The target was a winged helix-turn-helix domain-containing protein from Bacteroides; domains of this family commonly bind DNA.

Target sequence: MEIHLANLRYVYDSHEFYVDDRKIQVRPQSASLLLLFLKAPYYTVTKEEIISSLWRQGDSNAGDRVRRALSDLRAFFRENSVNLSIESSGYVHSLAVLKR

The binder was an antibody Fv, with a heavy chain (HC) and a light chain (LC), each numbered sequentially from its first residue.

Starting binder: VH: EVQLVESGGGLVQPGGSLRLSCAASGFTFSLTWMHWVRQAPGKGLEWVASIFPYNGRTSYADSVKGRFTISADTSKNTAYLQMNSLRAEDTAVYYCARGSSDYYRPFSGPYFDYWGQGTLVTVSS VL: DIQMTQSPSSLSASVGDRVTITCRASQSISFLLAWYQQKPGKAPKLLIYSASSLQSGVPSRFSGSRSGTDFTLTISSLQPEDFATYYCQQGLRTPLTFGQGTKVEIK

Backbone model:
């Protein structure tokens, strides 16, 4: 079973990510965040959902960790030519498939 | 300019079937969530189903699961609603609507920024 | 499921009045709330998205606000073309849900 979005593919059984059919390494936090988006309705998650999913409990630094996790995932998309972006409005975040 | 044109409504007996179509133009259909929303005569709005045409991901209201199927044909820029096992309570105007997921606007969620004119489905003996 | 409770169900007002309609979500939806206007025989029209952002082409007399799970649509000075039914809608989770509607009638 696999998830496909844009040029990104995830294989459940092996926990592997592919971009344009090249296997790529994804940092664990970025992998977890990316899967949270891919599994969410409309590819949309809230800050609170990110916190509870990635760290299971919030603390005083949770907001900073969310910002860093999103920044790291954006960098992952750029560095690997993934045709996705993260659109944000306040504390709500969505994946979007980029036009060419 | 964005256009959504529904067709396929009509009178059908209980237990019958109908297929609604929503022809779309003026935007990148394959990358836009498409929805069906219905309104029974004199009643409020009820979300029915959504599809992301790029990968065929769908979701349904509980009242229609197992009976209705949303689909999309990206080569025709058209979304469909196949309605089977129709009941009197399915009588409504059916609107197709475009989700507001275009990345050039800040995220606005699955809001319905453009609607078709609607097509009436009447389920009656 | 997230229930949206809209009030009032109807109201009567005169041209020039300030009109306020409220909508409450049964659980947190962040600011993922839209407002729609619907005139008889017509499709709904998006007015406000993300609780307070004005859709393109919508007059500035329309505004939206949020306090927790309570959302408000305000028409600062009601115009003749504003007599319609208004719906709120949450956009966070399926099933996507609407409030019951508020009919704004001429007094």

Every structure and every binding effect described here was computed, not measured, so even the plausible ones remain predictions.

The starting design was centered on the target's Y42. HC W33, H35, S50 and P110 surrounded that tyrosine with LC T94 and L96, and S50 also hydrogen-bonded to it. Beside it, the side chain of HC R57 hydrogen-bonded to the backbone of the target's L38, K39 and A40, while HC N55 bonded to Y43. HC L31 and F52 lay against V97, and HC Y54 against A6. On the light-chain side, R93 paired its charge with the target's E49, and F31 and L32 covered the stretch around V92. Each step below tested one or more substitutions on the running best.

### Step 1: HC S59R

With HC S59R in the binder, predicted binding held steady, and the running best stayed as it was. S59, in CDR-H2, had only grazed the target's Y42; R59 only grazed P41. Elsewhere HC F107 gained contact with S88 and S89, while F52 lost V97. The long, charged side chain apparently found no strong partner at this edge.

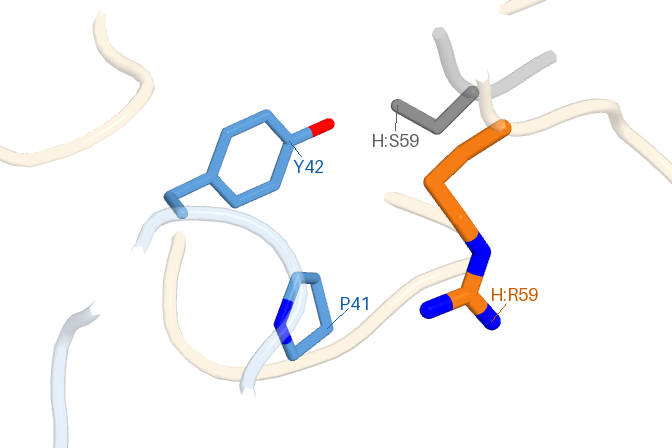
HC S59R beside the target's P41 and Y42, with the old side chain in gray, the new one in orange and the target's residues in blue. In every panel, a dashed line is a polar contact in that particular model; the text counts only contacts that most of the models share.

### Step 2: HC N55G

Set against the running best, the HC N55G substitution was predicted to underperform, and it was not kept. N55, in CDR-H2, had hydrogen-bonded to the target's Y43. Glycine has no side chain to make that bond, which probably explains the loss, although the model gave no reliable placement for the variant.

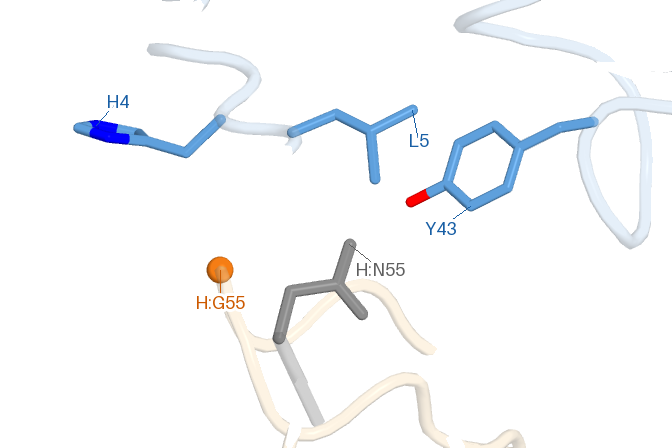
HC N55G near the target's H4, L5 and Y43.

### Step 3: HC L31F + LC L92F

The change was HC L31F + LC L92F, and its computed effect was a looser hold on the target; the running best stood. L31, in CDR-H1, had rested on the target's V97, and L92, in CDR-L3, had lightly touched T46. Both replacements were bulkier and aromatic, so crowding is possible. No dependable pose was available to show it, and the two effects cannot be separated.

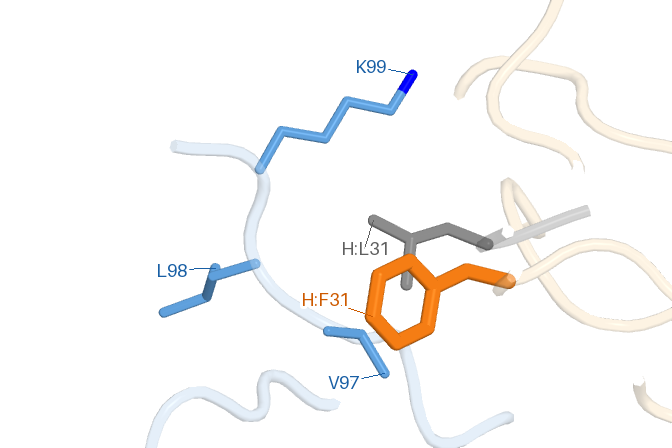
HC L31F near the target's V97, L98 and K99.

### Step 4: HC N55W + HC D102Y

The HC N55W + HC D102Y variant showed poorer predicted binding and was set aside. N55 had supplied the hydrogen bond to the target's Y43, whereas D102, in CDR-H3, had made no steady contact. Swapping a compact polar side chain for a large indole may have cost that bond, but the variant's pose was uncertain and D102Y may have contributed.

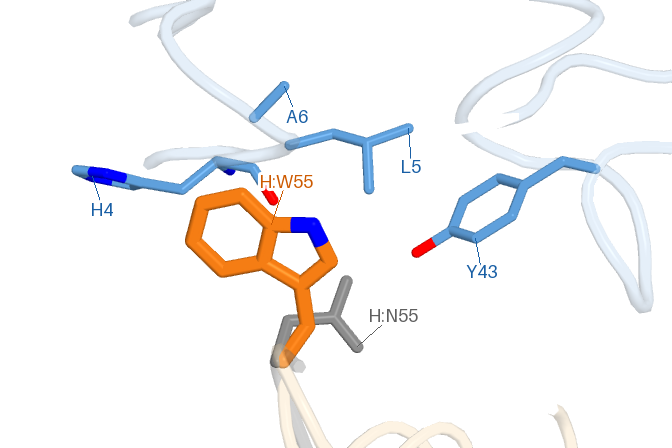
HC N55W, laid onto the earlier design's pose, near the target's H4, L5, A6 and Y43.

### Step 5: HC Y54L + HC R57V + LC T94M

With HC Y54L + HC R57V + LC T94M in the binder, predicted binding worsened, leaving the running best in place. Y54 had lain against the target's A6, R57 had bonded to the backbone of L38, K39 and A40 while covering Y43, and T94 had sat against Y42. Valine cannot make R57's hydrogen bonds, a likely part of the cost. The model placed none of the three new side chains reliably, and their shares are unknown.

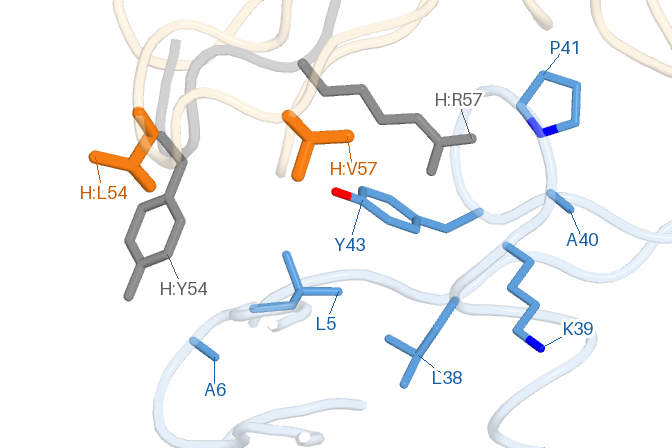
HC R57V and HC Y54L near the target's L5, A6, L38, K39, A40, P41 and Y43.

### Step 6: LC L92V

Set against the running best, LC L92V was predicted to match it, and the original leucine was retained. L92 had touched the target's T46 only lightly. V92 made similarly light contacts with P41, T46 and E49. Both side chains are hydrophobic and differ modestly in size, which may be why the exchange mattered so little.

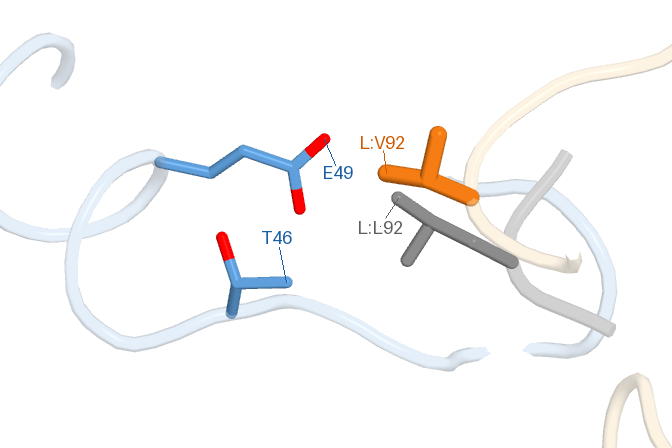
LC L92V near the target's T46 and E49.

### Step 7: HC T28N + HC Y54K

The change was HC T28N + HC Y54K, and its computed effect was a looser hold on the target; neither substitution was carried forward. T28, in CDR-H1, had brushed the target's K99, and Y54 had covered A6. Lysine replaces an aromatic ring with a charged, flexible chain, perhaps a poor match for a small nonpolar residue. The variant's pose was unreliable, and T28N may also have played a part.

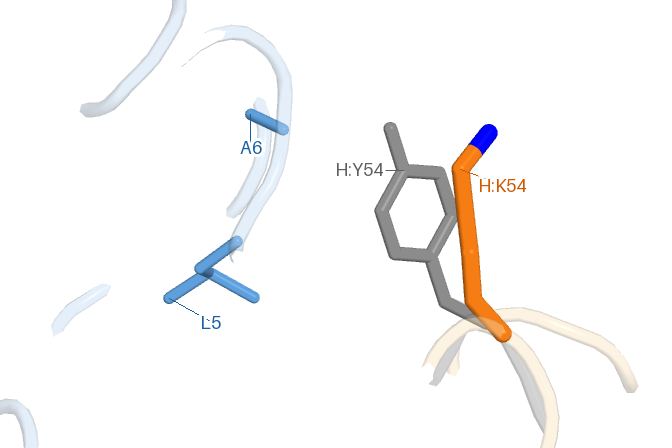
HC Y54K near the target's L5 and A6.

### Step 8: LC T94N

The LC T94N variant showed better predicted binding and became the running best. T94, in CDR-L3, had rested against the target's Y42. N94 kept that contact and added a hydrogen bond to the same tyrosine. HC T28 also gained a hydrogen bond to K99. Asparagine's larger polar side chain probably helped by pairing contact with a polar link.

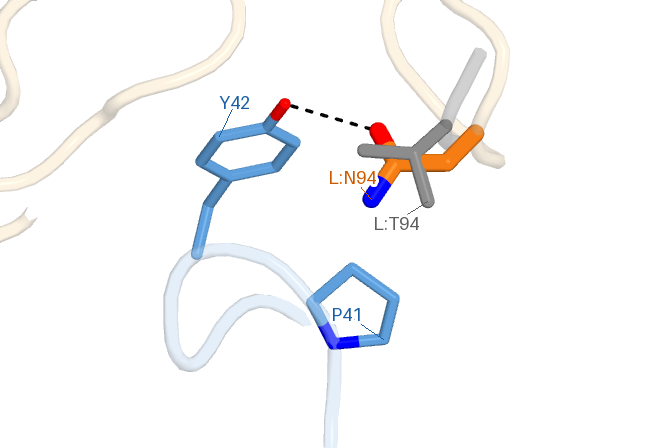
LC T94N near the target's P41 and Y42.

### Step 9: LC L32F

With LC L32F added to the N94 design, predicted binding worsened, so L32 stayed. This CDR-L1 leucine had lain against the target's V92. Phenylalanine is also hydrophobic, so its greater bulk is the likelier problem, but the model offered no trustworthy pose to confirm that.

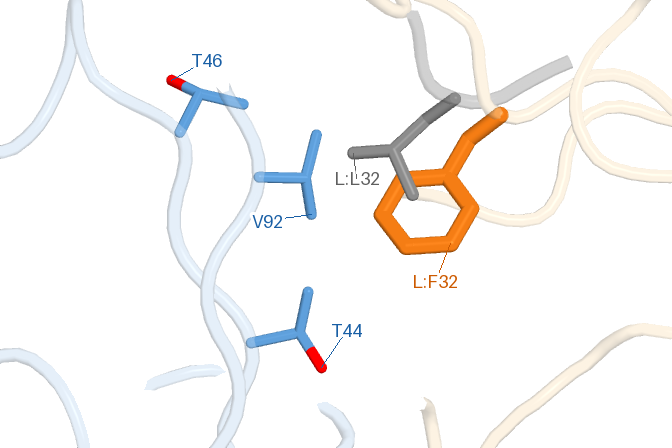
LC L32F near the target's T44, T46 and V92.

### Step 10: HC Y54M + HC F107I

Set against the running best, HC Y54M + HC F107I was predicted to outperform it, and both substitutions were carried forward. Y54 had covered the target's L5 and A6 and bonded to A6's backbone; M54 instead lay against V97. In CDR-H3, F107 had touched T44 and S94 lightly, while I107 spread light contacts over T44, E87, S88, S89 and S94. HC F52 also gained L5, and N55 gained a hydrogen bond to the backbone of H4. These new contacts may have outweighed the lost bond, but the pair's gain cannot be divided.

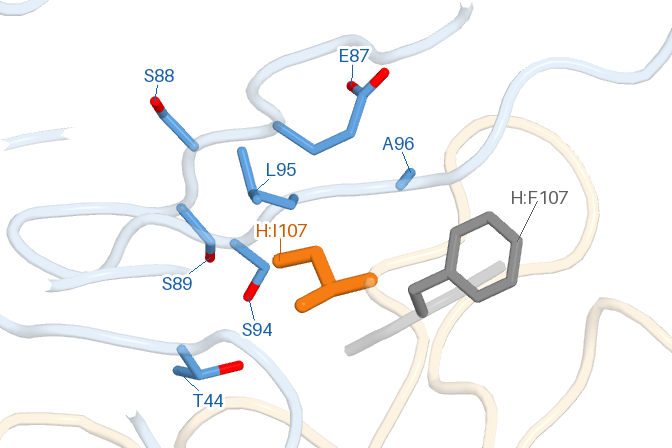
HC F107I near the target's T44, E87, S88, S89, S94, L95 and A96.

### Step 11: HC P106K + HC P110Y + LC R93Q

The change was HC P106K + HC P110Y + LC R93Q, and its computed effect was a much looser hold on the target; the running best was unchanged. P106 had made no steady contact, P110 had lain against the target's Y42, and R93 had formed a salt bridge with E49. Glutamine is uncharged and cannot keep that salt bridge, a plausible contributor. With no reliable pose, the large loss cannot be assigned to any one change.

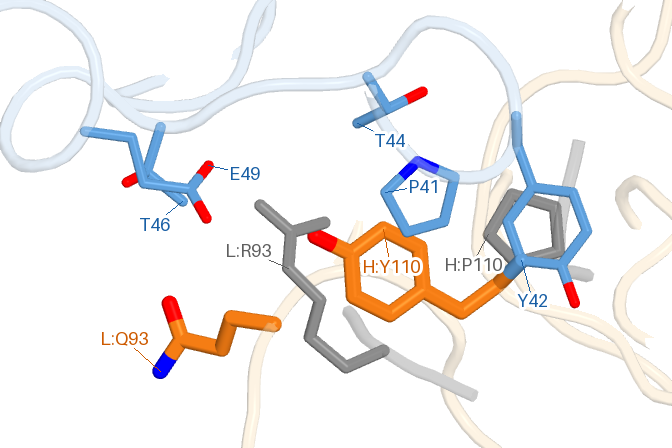
HC P110Y and LC R93Q near the target's P41, Y42, T44, T46 and E49.

### Step 12: HC S50V + HC P110V

The HC S50V + HC P110V variant showed far poorer predicted binding and was dropped. Both valines still lay against the target's Y42, but S50's hydrogen bond to it was gone, as expected of a nonpolar side chain. The binder also shifted: M54 gained L5, R57 gained K39 and Y103 gained V97, while L31 lost K99 and F52 lost V97. The two substitutions were not tested apart.

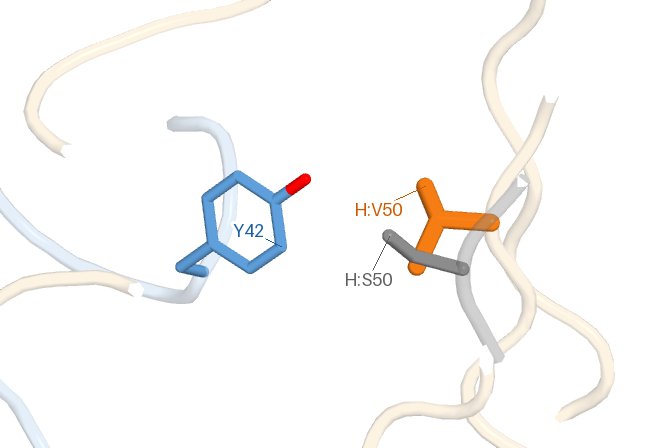
HC S50V at the target's Y42.

### Step 13: HC R57H

With HC R57H in the binder, predicted binding worsened greatly, and R57 was kept. Arginine had hydrogen-bonded to the backbone of the target's L38, K39 and A40 while covering Y43. H57 kept only a hydrogen bond to Y43. The shorter side chain probably could not replace the backbone bonds, and here no second substitution clouds the result.

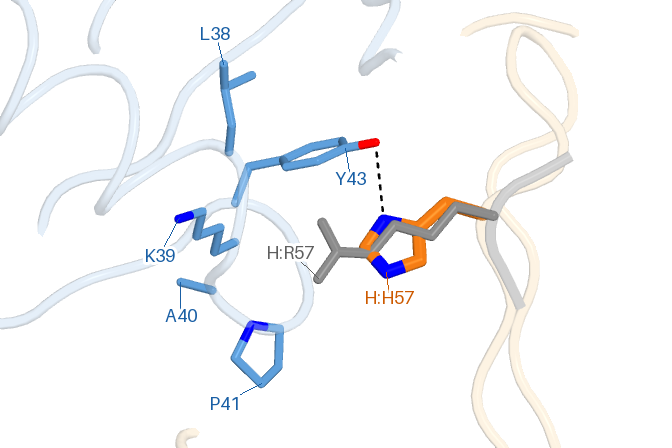
HC R57H near the target's L38, K39, A40, P41 and Y43.

### Step 14: LC F31Y

Set against the running best, LC F31Y was predicted to match it and was not adopted at this step. F31, in CDR-L1, had lightly touched the target's Y91; Y31 did the same and also brushed V92. HC L31 lost its contact with K99. Tyrosine keeps the aromatic ring, which may account for the small effect.

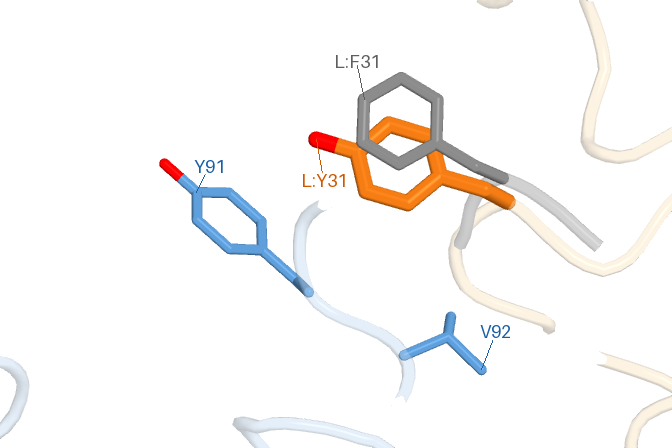
LC F31Y near the target's Y91 and V92.

### Step 15: HC R57T + HC I107V

The change was HC R57T + HC I107V, and its computed effect was a far looser hold on the target; both original residues remained. T57 only grazed the target's Y43, without R57's bonds to the backbone of L38, K39 and A40. V107 lost I107's light contacts around S88, and HC L31 lost K99. Threonine's short side chain is a likely contributor, though I107V may have added to the loss.

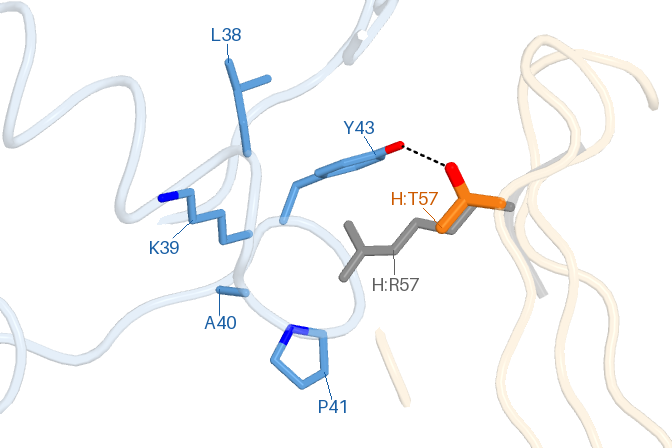
HC R57T near the target's L38, K39, A40, P41 and Y43.

### Step 16: HC Y103D + HC S108L + LC F31Y

The HC Y103D + HC S108L + LC F31Y variant showed better predicted binding, and all three substitutions entered the running best. In CDR-H3, Y103 had made no steady contact, whereas D103 formed a salt bridge with the target's K99. S108 had only grazed Y42 and T44, while L108 covered E87, S88, S89 and V92. Y31 made no steady contact. Since F31Y alone had been neutral, the gain probably came from opposite charge at 103, added hydrophobic surface at 108, or both.

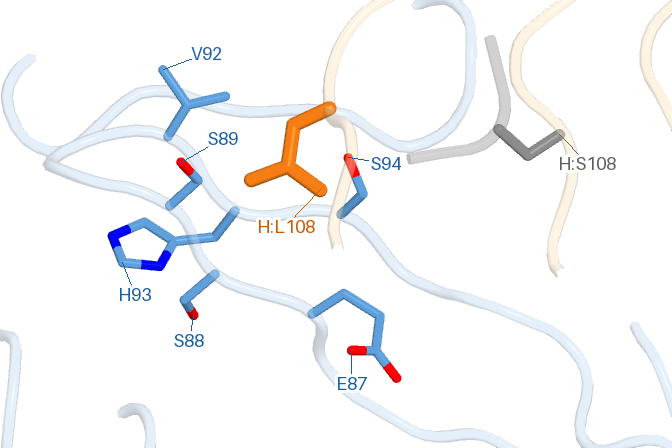
HC S108L near the target's E87, S88, S89, V92, H93 and S94, with the old binder laid onto the new pose.

### Step 17: HC F52Y + HC S100G + LC S53N

With HC F52Y + HC S100G + LC S53N in the binder, predicted binding held steady, so none was adopted. Y52 kept F52's contacts with the target's L5 and V97, consistent with the ring being retained. Positions HC 100 and LC 53 made no steady contact before or after.

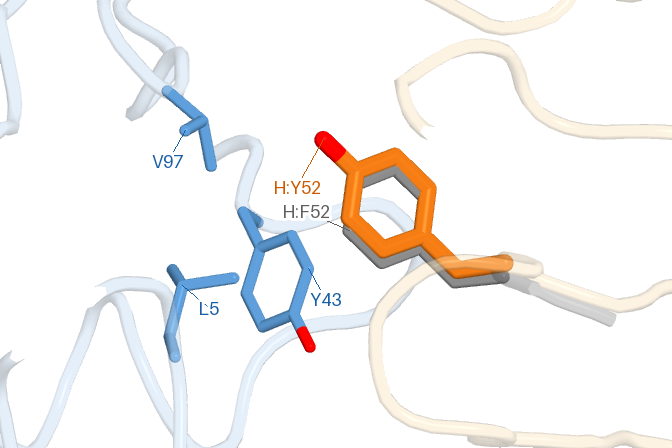
HC F52Y near the target's L5, Y43 and V97.

### The final design

The overall best was the design from Step 16, predicted to bind far better than the start. It carried HC Y54M, Y103D, F107I and S108L, with LC F31Y and T94N.

Final binder: VH: EVQLVESGGGLVQPGGSLRLSCAASGFTFSLTWMHWVRQAPGKGLEWVASIFPMNGRTSYADSVKGRFTISADTSKNTAYLQMNSLRAEDTAVYYCARGSSDDYRPILGPYFDYWGQGTLVTVSS VL: DIQMTQSPSSLSASVGDRVTITCRASQSISYLLAWYQQKPGKAPKLLIYSASSLQSGVPSRFSGSRSGTDFTLTISSLQPEDFATYYCQQGLRNPLTFGQGTKVEIK

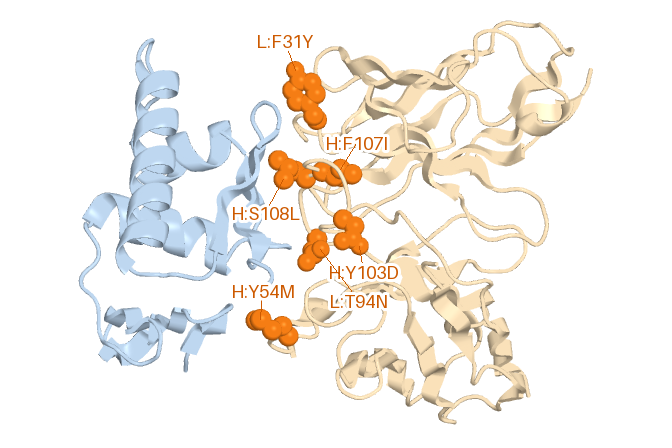
The whole final complex, with the target in pale blue, the binder in pale orange and the side chains that differ from the start as orange spheres.

### What this target wants from a binder

The predictions favor a binder built around the target's Y42, with side chains that combine close contact and hydrogen bonding. LC N94 did this best. HC S50 and P110 also belong here, though their replacements were tested only in combinations.

Beside Y42, keep HC R57: histidine alone was costly, and valine and threonine fared badly in company. Keep HC N55 as well, since glycine alone weakened predicted binding and tryptophan did so alongside another change.

Around L5, A6 and V97, the predictions favor hydrophobic side chains at HC 31, 52 and 54. Methionine at 54 came with a gain, but leucine and lysine there appeared in losing combinations, so hydrophobicity alone is no guarantee.

At the edges, charge should complement the target: an acid at HC 103 for K99 and, more tentatively, the arginine at LC 93 for E49. A leucine at HC 108 suits the E87 to V92 stretch. Near V92, avoid enlarging LC L32 to phenylalanine. LC 31 and 92 tolerated the conservative changes tried alone, so they offer less to gain.